Interviewer: The target is a nucleotidyltransferase domain-containing protein from Deinococci.

Target sequence: MFNLERASEQAREHRVKRLELFGSAARGTPNPGDYDFLVEFEPLPPLEHGRMYLGLLDALEKLCDAKVDLLERTAIQNPYFLSAIEADRKVLYAA

Starting nanobody, numbered sequentially: QVQLVESGGGSVQAGGSLRLSCAASGNISSIKMMGWFRQAPGKEREGVAALILKYGITYYADSVKGRFTVSLDNAKNTVYLQMNSLKPEDTALYYCAADRVFGLFTLYLPGFIDYWGQGTQVTVSA

This is the structural model for those sequences.
């Protein structure tokens, strides 16, 4: 079962600055096959960054009981992608 | 298991172009990112370009932005690196990489990468 409140707790525990849901789950599609998250972490050293990313991914997959695509905001150099998801994005956590 | 086989390396004069290929085989359905790394003699392996497969999102290191283009041929499970306007400092062994996560951290921490090719040499002479 998916629990949005628990997702926000996991974001806090994993040094997340901002976590958003997008895609079909954010649009309210029943029984979405995948969950798509957009994440930005606090500034972290590379090793800690990797640990937080992988820990959060594991936690979200368990909470959603589904495949999770955890996309980092800083990986997106193309503004077209951000514009395309703007209407769907829902903030789950902001520090 | 995933196997990655690079090809297309070689020698070229500065200002020239090369296209690298990386054919992926095996259990590739779990792969979410493919990319290119390079290692010059005496240096650490560094991320050059990456493609996030689901969204078609590309990422480039600043040193190659505008000169290199990564692309995918889904029918052949092959990722390409088009390298234009090559410079002597681009000389390196180029590795194809594939990973089951989207994490940018892997570009600075190659030890987190799941799968590597054997590498293909690119040499750019002045």
């Amino acid at each position: 079962m998916f629990n949005l409140e628990r997702a926000s707790e996991q974001a806090r525990e994993h040094r997340v600055k901002r976590l958003e849901l997008f895609g079909s789950a954010a649009r309210g599609t029943p029984n979405p096959g995948d969950y798509d998250f957009l994440v930005e972490f606090e500034p972290l050293p590379p090793l800690e960054h990797g640990r937080m990313y992988l820990g959060l991914l594991d936690a979200l997959e368990k909470l959603c009981d589904a495949k999770v695509d955890l996309l980092e905001r800083t990986a997106i150099q193309n503004p077209y992608f951000l514009s395309a998801i703007e209407a769907d994005r829902k903030v789950l956590y902001a520090a | 298991q995933v196997q990655l086989v690079e090809s297309g390396g070689g020698s070229v004069q500065a200002g020239g172009s090369l296209r690298l290929s990386c054919a992926a085989s095996g259990n590739i359905s779990s792969i979410k990112m493919m990319g290119w790394f390079r290692q010059a003699p005496g240096k650490e392996r560094e991320g050059v370009a990456a493609l996030i497969l689901k969204y078609g999102i590309t990422y480039y290191a600043d040193s190659v932005k505008g000169r290199f283009t990564v692309s995918l041929d889904n029918a052949k499970n092959t990722v390409y690196l088009q390298m234009n306007s090559l410079k002597p400092e681009d000389t390196a062994l180029y590795y194809c990489a594939a990973d089951r996560v989207f994490g940018l951290f892997t570009l600075y921490l190659p030890g987190f990468i799941d799968y590597w090719g054997q590498g293909t040499q690119v040499t750019v002479s002045a």

Designer: All structures and binding outcomes here are computed, not measured.

Interviewer: What happens with phenylalanine in place of Val101 and leucine in place of Phe102, in CDR3?

Designer: Predicted binding is about the same, so the starting design remains the template. Phe101 lies against the target's Tyr53, Leu54 and Leu57, as valine does. Leu102 keeps the backbone hydrogen bond to Tyr53 and trades the target's Leu71 for Leu70. Both positions seem to tolerate other hydrophobic shapes.

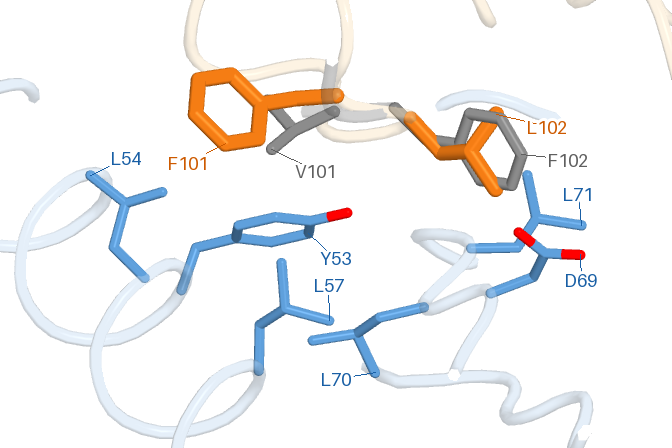
Phe101 and Leu102 near the target's Tyr53, Leu57 and Leu71, with old side chains gray, new ones orange and target residues blue. Only one of the repeated predictions is pictured each time, with dashes for its possible hydrogen bonds; only those that persist from model to model count as bonds in the text.

Interviewer: And asparagine in place of Tyr55 in CDR2, with methionine in place of Leu104 in CDR3?

Designer: That is expected to hurt. Tyr55 rests on the target's Phe22, Leu71 and Phe81 and hydrogen-bonds to Asp36, while Leu104 meets Glu72 and Ala75. The mutant cannot be placed reliably. Losing the ring may matter, but either substitution could be responsible.

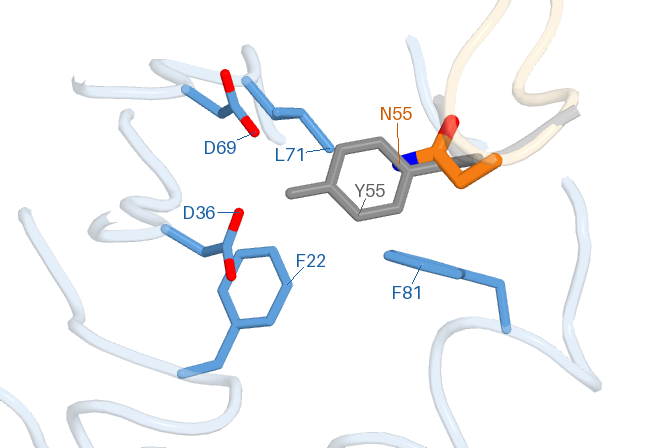
Asparagine in place of Tyr55, with the target's Phe22, Asp36, Leu71 and Phe81.

Interviewer: What about aspartate in place of Ile57, in CDR2?

Designer: It is computed to be unfavorable. Isoleucine covers the target's Leu71, Ile76 and Phe81. Aspartate keeps Ile76 and hydrogen-bonds to the backbone of Gln77 and Asn78, which apparently cannot repay the lost hydrophobic contact.

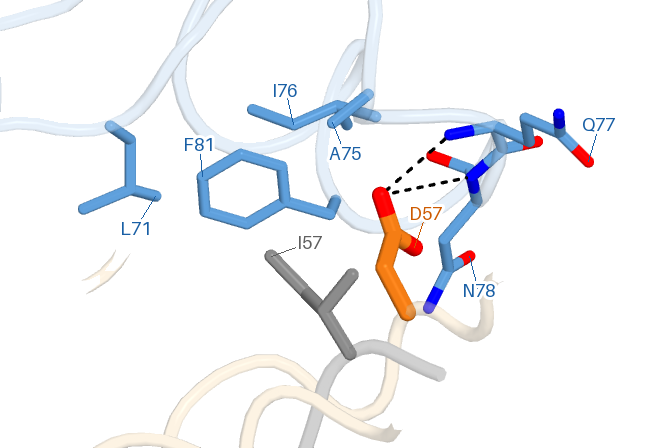
Aspartate in place of Ile57, with the target's Leu71, Ile76, Asn78 and Phe81.

Interviewer: Threonine in place of Val101?

Designer: The effect is predicted to be neutral, and the template stands. Threonine, similar in shape but more polar, keeps the target's Tyr53 and Leu57 while releasing Leu54. Elsewhere, the binder's Tyr55 gains a hydrogen bond to the target's Asp69.

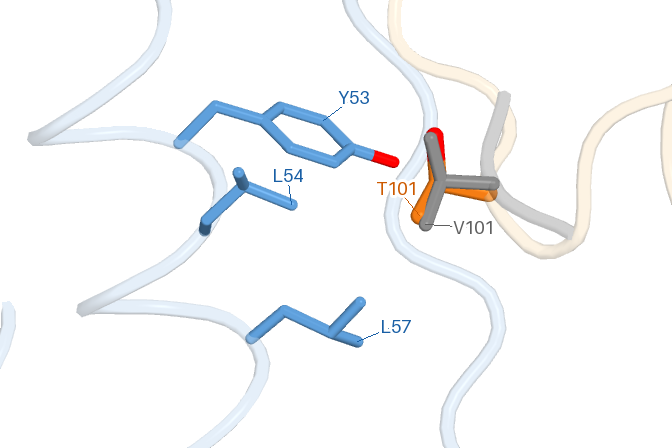
Threonine in place of Val101, with the target's Tyr53, Leu54 and Leu57.

Interviewer: How about tyrosine in place of Lys54 and serine in place of Tyr55, in CDR2?

Designer: This mutant is predicted to bind far worse. Lys54 forms salt bridges with the target's Asp34, Asp36 and Asp69. The pair removes both that positive charge and the ring at 55, and no dependable binding arrangement emerges.

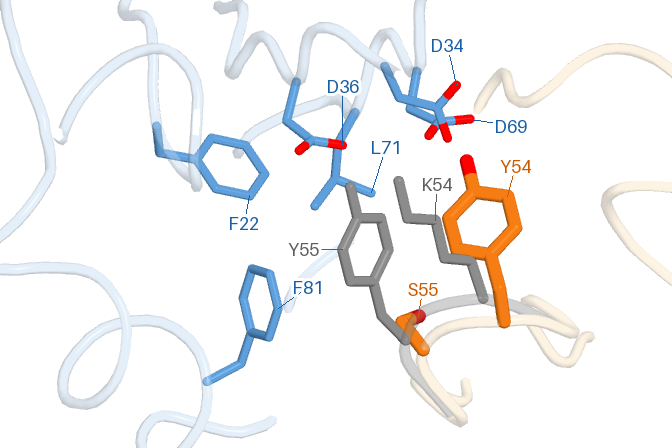
Tyr54 and Ser55, laid onto the template's pose, near the target's Phe22, Asp34, Asp36 and Asp69.

Interviewer: Arginine in place of Lys54, with histidine in place of Leu104?

Designer: Together they are predicted to diminish binding. Arginine keeps the salt bridges, and histidine still meets the target's Glu72 and Ala75, though the binder's Phe105 loses the target's His49. The contacts don't clearly explain the decline or single out either substitution.

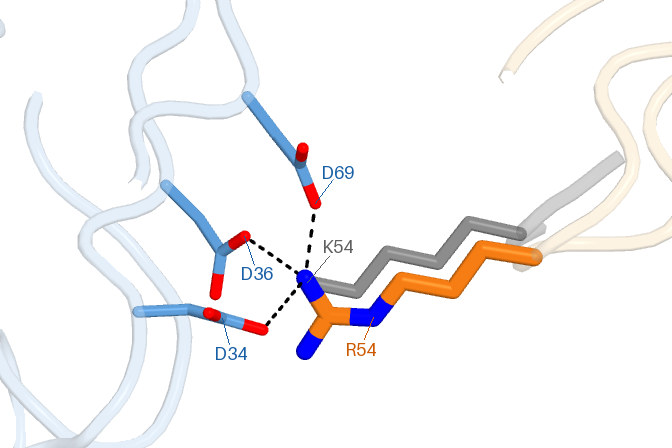
Arginine in place of Lys54, with the target's Asp34, Asp36 and Asp69.

Interviewer: And glutamate in place of Lys54, with serine in place of Tyr55?

Designer: That is computed to be strongly unfavorable. The mutant's position on the target is uncertain. Glutamate would bring negative charge to the aspartates that lysine pairs with, probably repelling them, while serine again removes the ring.

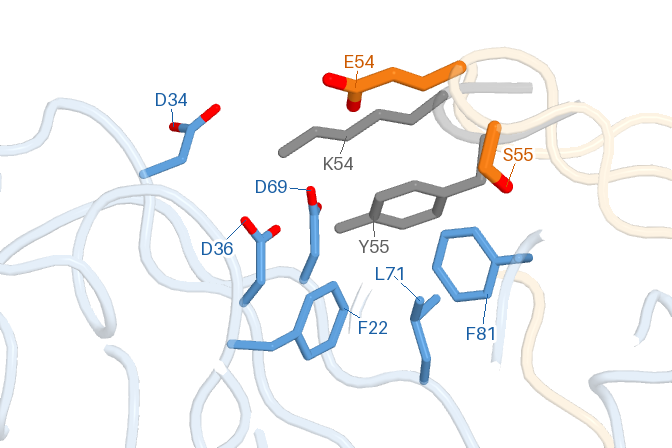
Glu54 and Ser55, with the target's Phe22, Asp34, Asp36 and Asp69.

Interviewer: What about phenylalanine in place of Tyr55 and proline in place of Phe102?

Designer: They are predicted to boost binding, and this becomes the template. Phe55 gives up the hydrogen bond to the target's Asp36 but packs against it and Asp69, keeping its hydrophobic neighbors. Pro102 retains only the target's Leu71. The binder's Ile52 and Tyr59 gain packing, and Phe105 gains a backbone hydrogen bond to the target's Glu72. The hydroxyl at 55 looks dispensable, though the credit belongs to the pair.

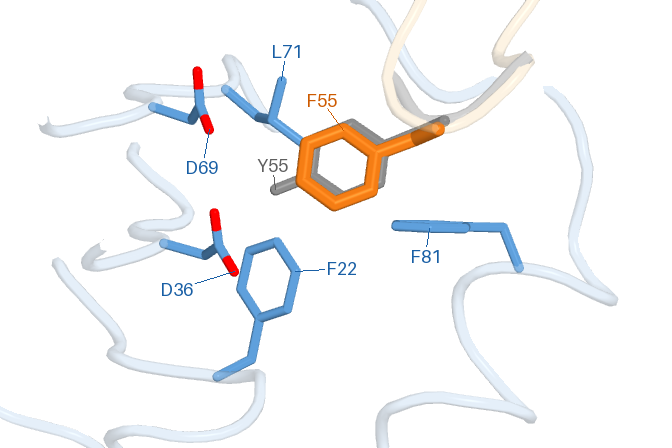
Phenylalanine in place of Tyr55, with the target's Phe22, Asp36, Asp69 and Phe81.

Interviewer: Tyrosine in place of Gly103 and arginine in place of Leu104, in CDR3?

Designer: Those are expected to hurt badly. Tyr103 leans on the target's Tyr53, which glycine only grazes, but position 104 loses its backbone hydrogen bond to Glu72. The binder's Phe105 also lets go of the target's His49 and Leu54. The added bulk may unseat the loop.

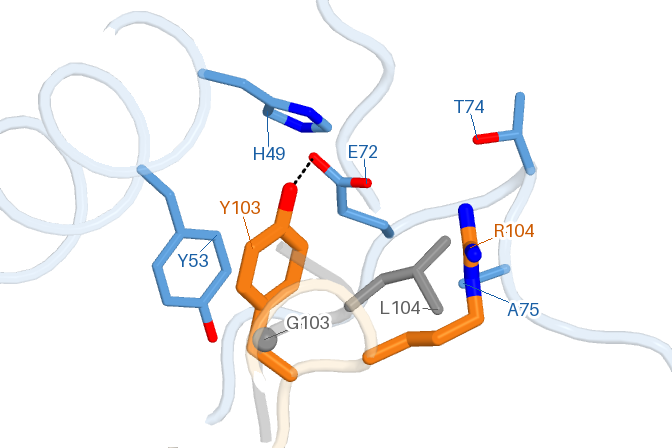
Tyr103 and Arg104, with the target's His49, Tyr53, Glu72 and Ala75.

Interviewer: How about threonine in place of Val101 and leucine in place of Pro102?

Designer: This mutant is predicted to bind better and takes over as the template. Thr101 keeps valine's contacts. Leu102 spreads across the target's Asp69, Leu70 and Leu71 and restores the backbone hydrogen bond to Tyr53. The binder's Lys32 regains its bond to the target's Val68 backbone. Threonine alone was neutral earlier, so leucine is the likelier contributor, although it is not isolated here.

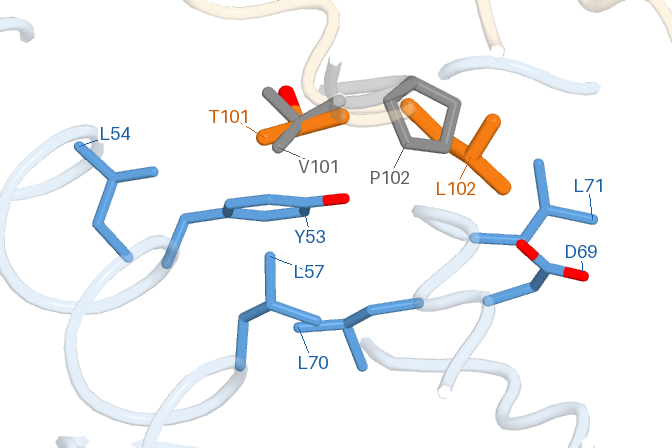
Thr101 and Leu102, with the target's Tyr53, Leu57, Asp69, Leu70 and Leu71.

Interviewer: Glutamate in place of Thr101, with phenylalanine in place of Leu109, also in CDR3?

Designer: The pair is computed to be unfavorable. Glu101 loses the target's Tyr53 and sits near its Glu61, where like charges may repel. Phe109 adds the target's Leu47 to its contact with Pro46, but the binder's Phe105 loses the target's Leu54.

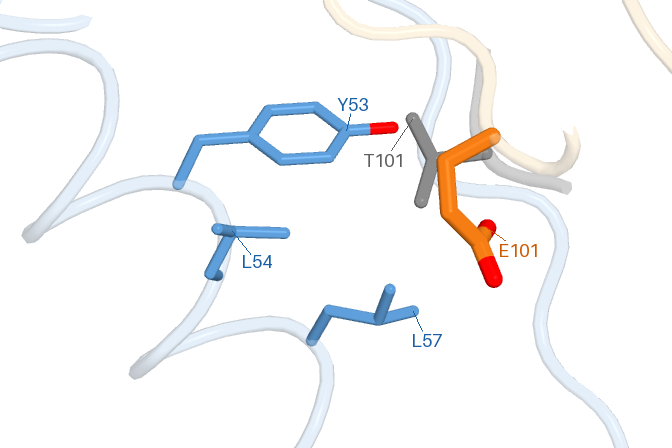
Glutamate in place of Thr101, with the target's Tyr53, Leu54 and Leu57.

Interviewer: Glutamine in place of Ile57?

Designer: It is predicted to diminish binding sharply. Glutamine keeps the target's Phe81 but trades Leu71 for Ile76, and the binder's Tyr59 loses the target's Ala75. With the aspartate result, this suggests the patch prefers a nonpolar partner.

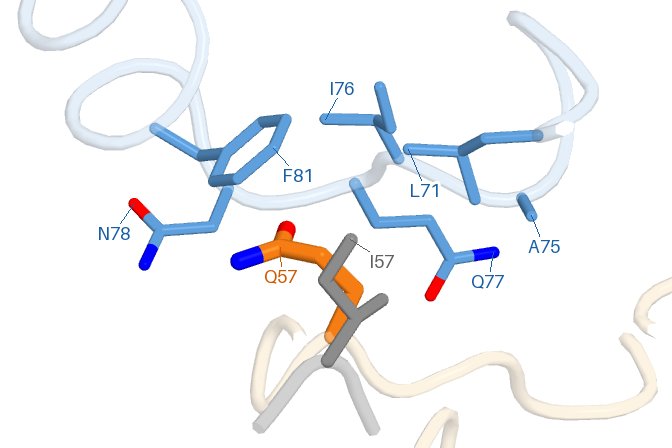
Glutamine in place of Ile57, with the target's Leu71, Ile76 and Phe81.

Interviewer: What does tyrosine in place of Lys54 do alone?

Designer: It is expected to hurt greatly. The salt bridges vanish, tyrosine just brushes the target's Asp69, and the binder's Phe55 loses the target's Asp36. The ring at 55 is still present, so this isolates lysine's importance, most likely as a counter-charge to the aspartates.

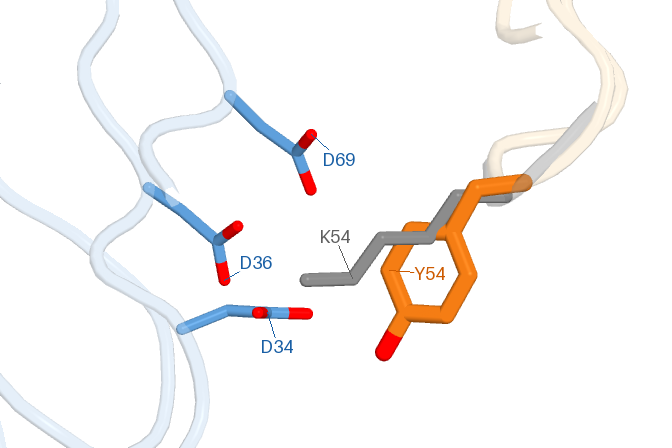
Tyrosine in place of Lys54, with the target's Asp34, Asp36 and Asp69.

Interviewer: And threonine in place of the binder's Leu53 in CDR2, with proline in place of Leu102?

Designer: The mutant is predicted to bind worse. Neither residue at 53 touches the target consistently. Proline loses the target's Leu70 and, lacking a backbone NH, cannot donate a hydrogen bond; the bond to Tyr53 disappears. That fits a preference for leucine, though threonine could act indirectly.

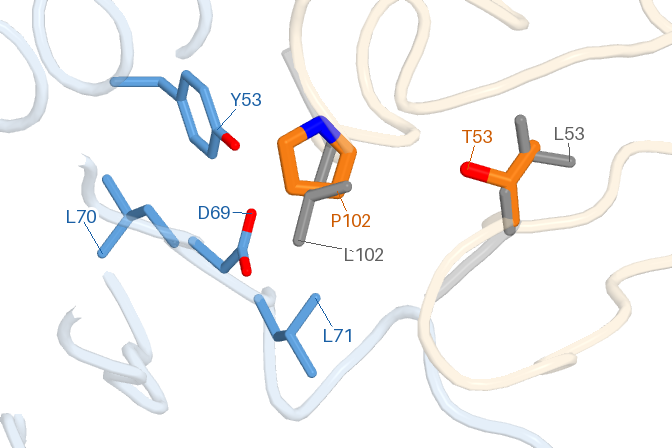
Thr53 and Pro102, with the target's Tyr53, Asp69, Leu70 and Leu71.

Interviewer: Threonine in place of Lys32, in CDR1?

Designer: That is computed to be unfavorable. Lysine hydrogen-bonds to the target's Val68 backbone and forms a salt bridge with Asp69. Threonine, short and uncharged, does neither and merely skims the target's Lys67.

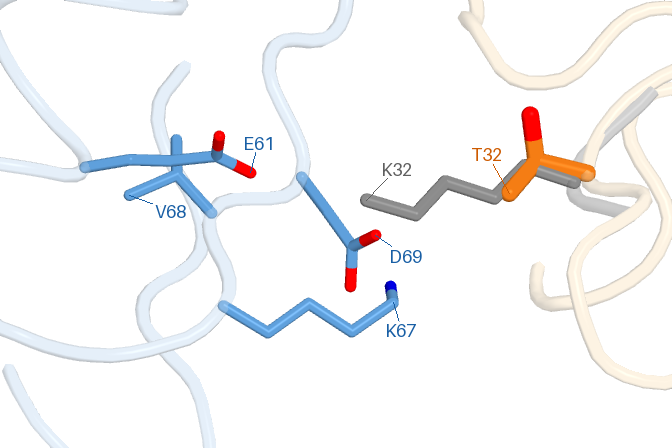
Threonine in place of Lys32, with the target's Lys67, Val68 and Asp69.

Interviewer: Isoleucine in place of Leu104?

Designer: It is expected to help, and the template adopts it. Isoleucine keeps the backbone hydrogen bond to the target's Glu72 and the contact with Ala75, and now also packs against Glu72. Branching nearer the backbone may fit better, evidently enough to outweigh contacts lost by the binder's Phe55 and Leu102.

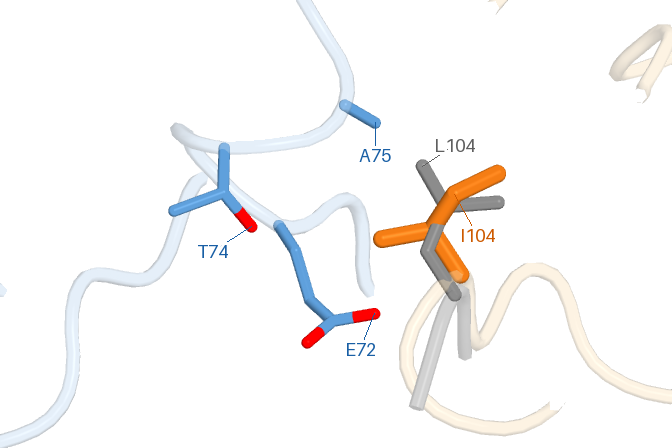
Isoleucine in place of Leu104, with the target's Glu72, Thr74 and Ala75.

Interviewer: Leucine in place of Ile52, in CDR2?

Designer: Predicted binding hardly changes, so Ile52 stays. Either side chain only grazes the target's Leu71 and Ala75. The binder's Thr101 and Leu102 regain some contacts, without evident benefit.

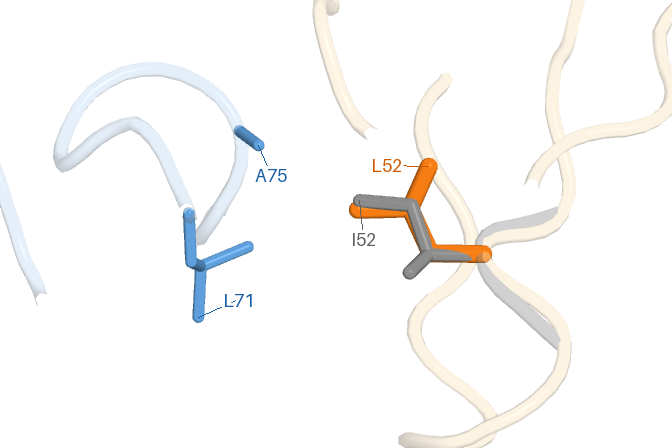
Leucine in place of Ile52, with the target's Leu71 and Ala75.

Interviewer: Which design is best overall?

Designer: The one carrying Phe55, Thr101, Leu102 and Ile104. It is predicted to bind far better than the start, with a confidently modelled interface.

Its sequence: QVQLVESGGGSVQAGGSLRLSCAASGNISSIKMMGWFRQAPGKEREGVAALILKFGITYYADSVKGRFTVSLDNAKNTVYLQMNSLKPEDTALYYCAADRTLGIFTLYLPGFIDYWGQGTQVTVSA

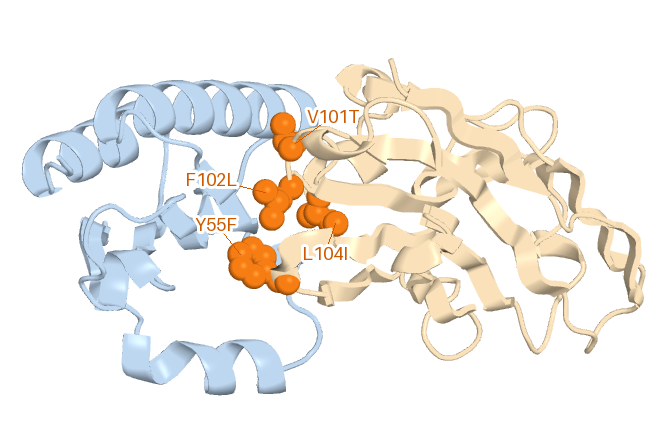
The final complex, with the target pale blue, the binder pale orange and side chains that differ from the start as orange spheres.

Interviewer: What does this target want from a binder?

Designer: The predictions favor positive charge facing its aspartates, from the binder's Lys54 and Lys32. Beside that, they favor an aromatic ring at 55 and a nonpolar side chain at 57, covering the target's Phe22, Leu71 and Phe81.

In CDR3, they favor an uncharged residue at 101, probably leucine at 102, and isoleucine at 104, with the loop's backbone bonding to the target's Tyr53 and Glu72. The binder's Phe105, Leu109 and Phe112 cover the target's helical surface from Pro46 to Leu54, though none is varied alone.

They argue against removing either lysine or making 57 polar. Less certainly, because these come only in pairs, they disfavor small polar residues at 55, negative charge at 101, and added bulk at 103 and 104.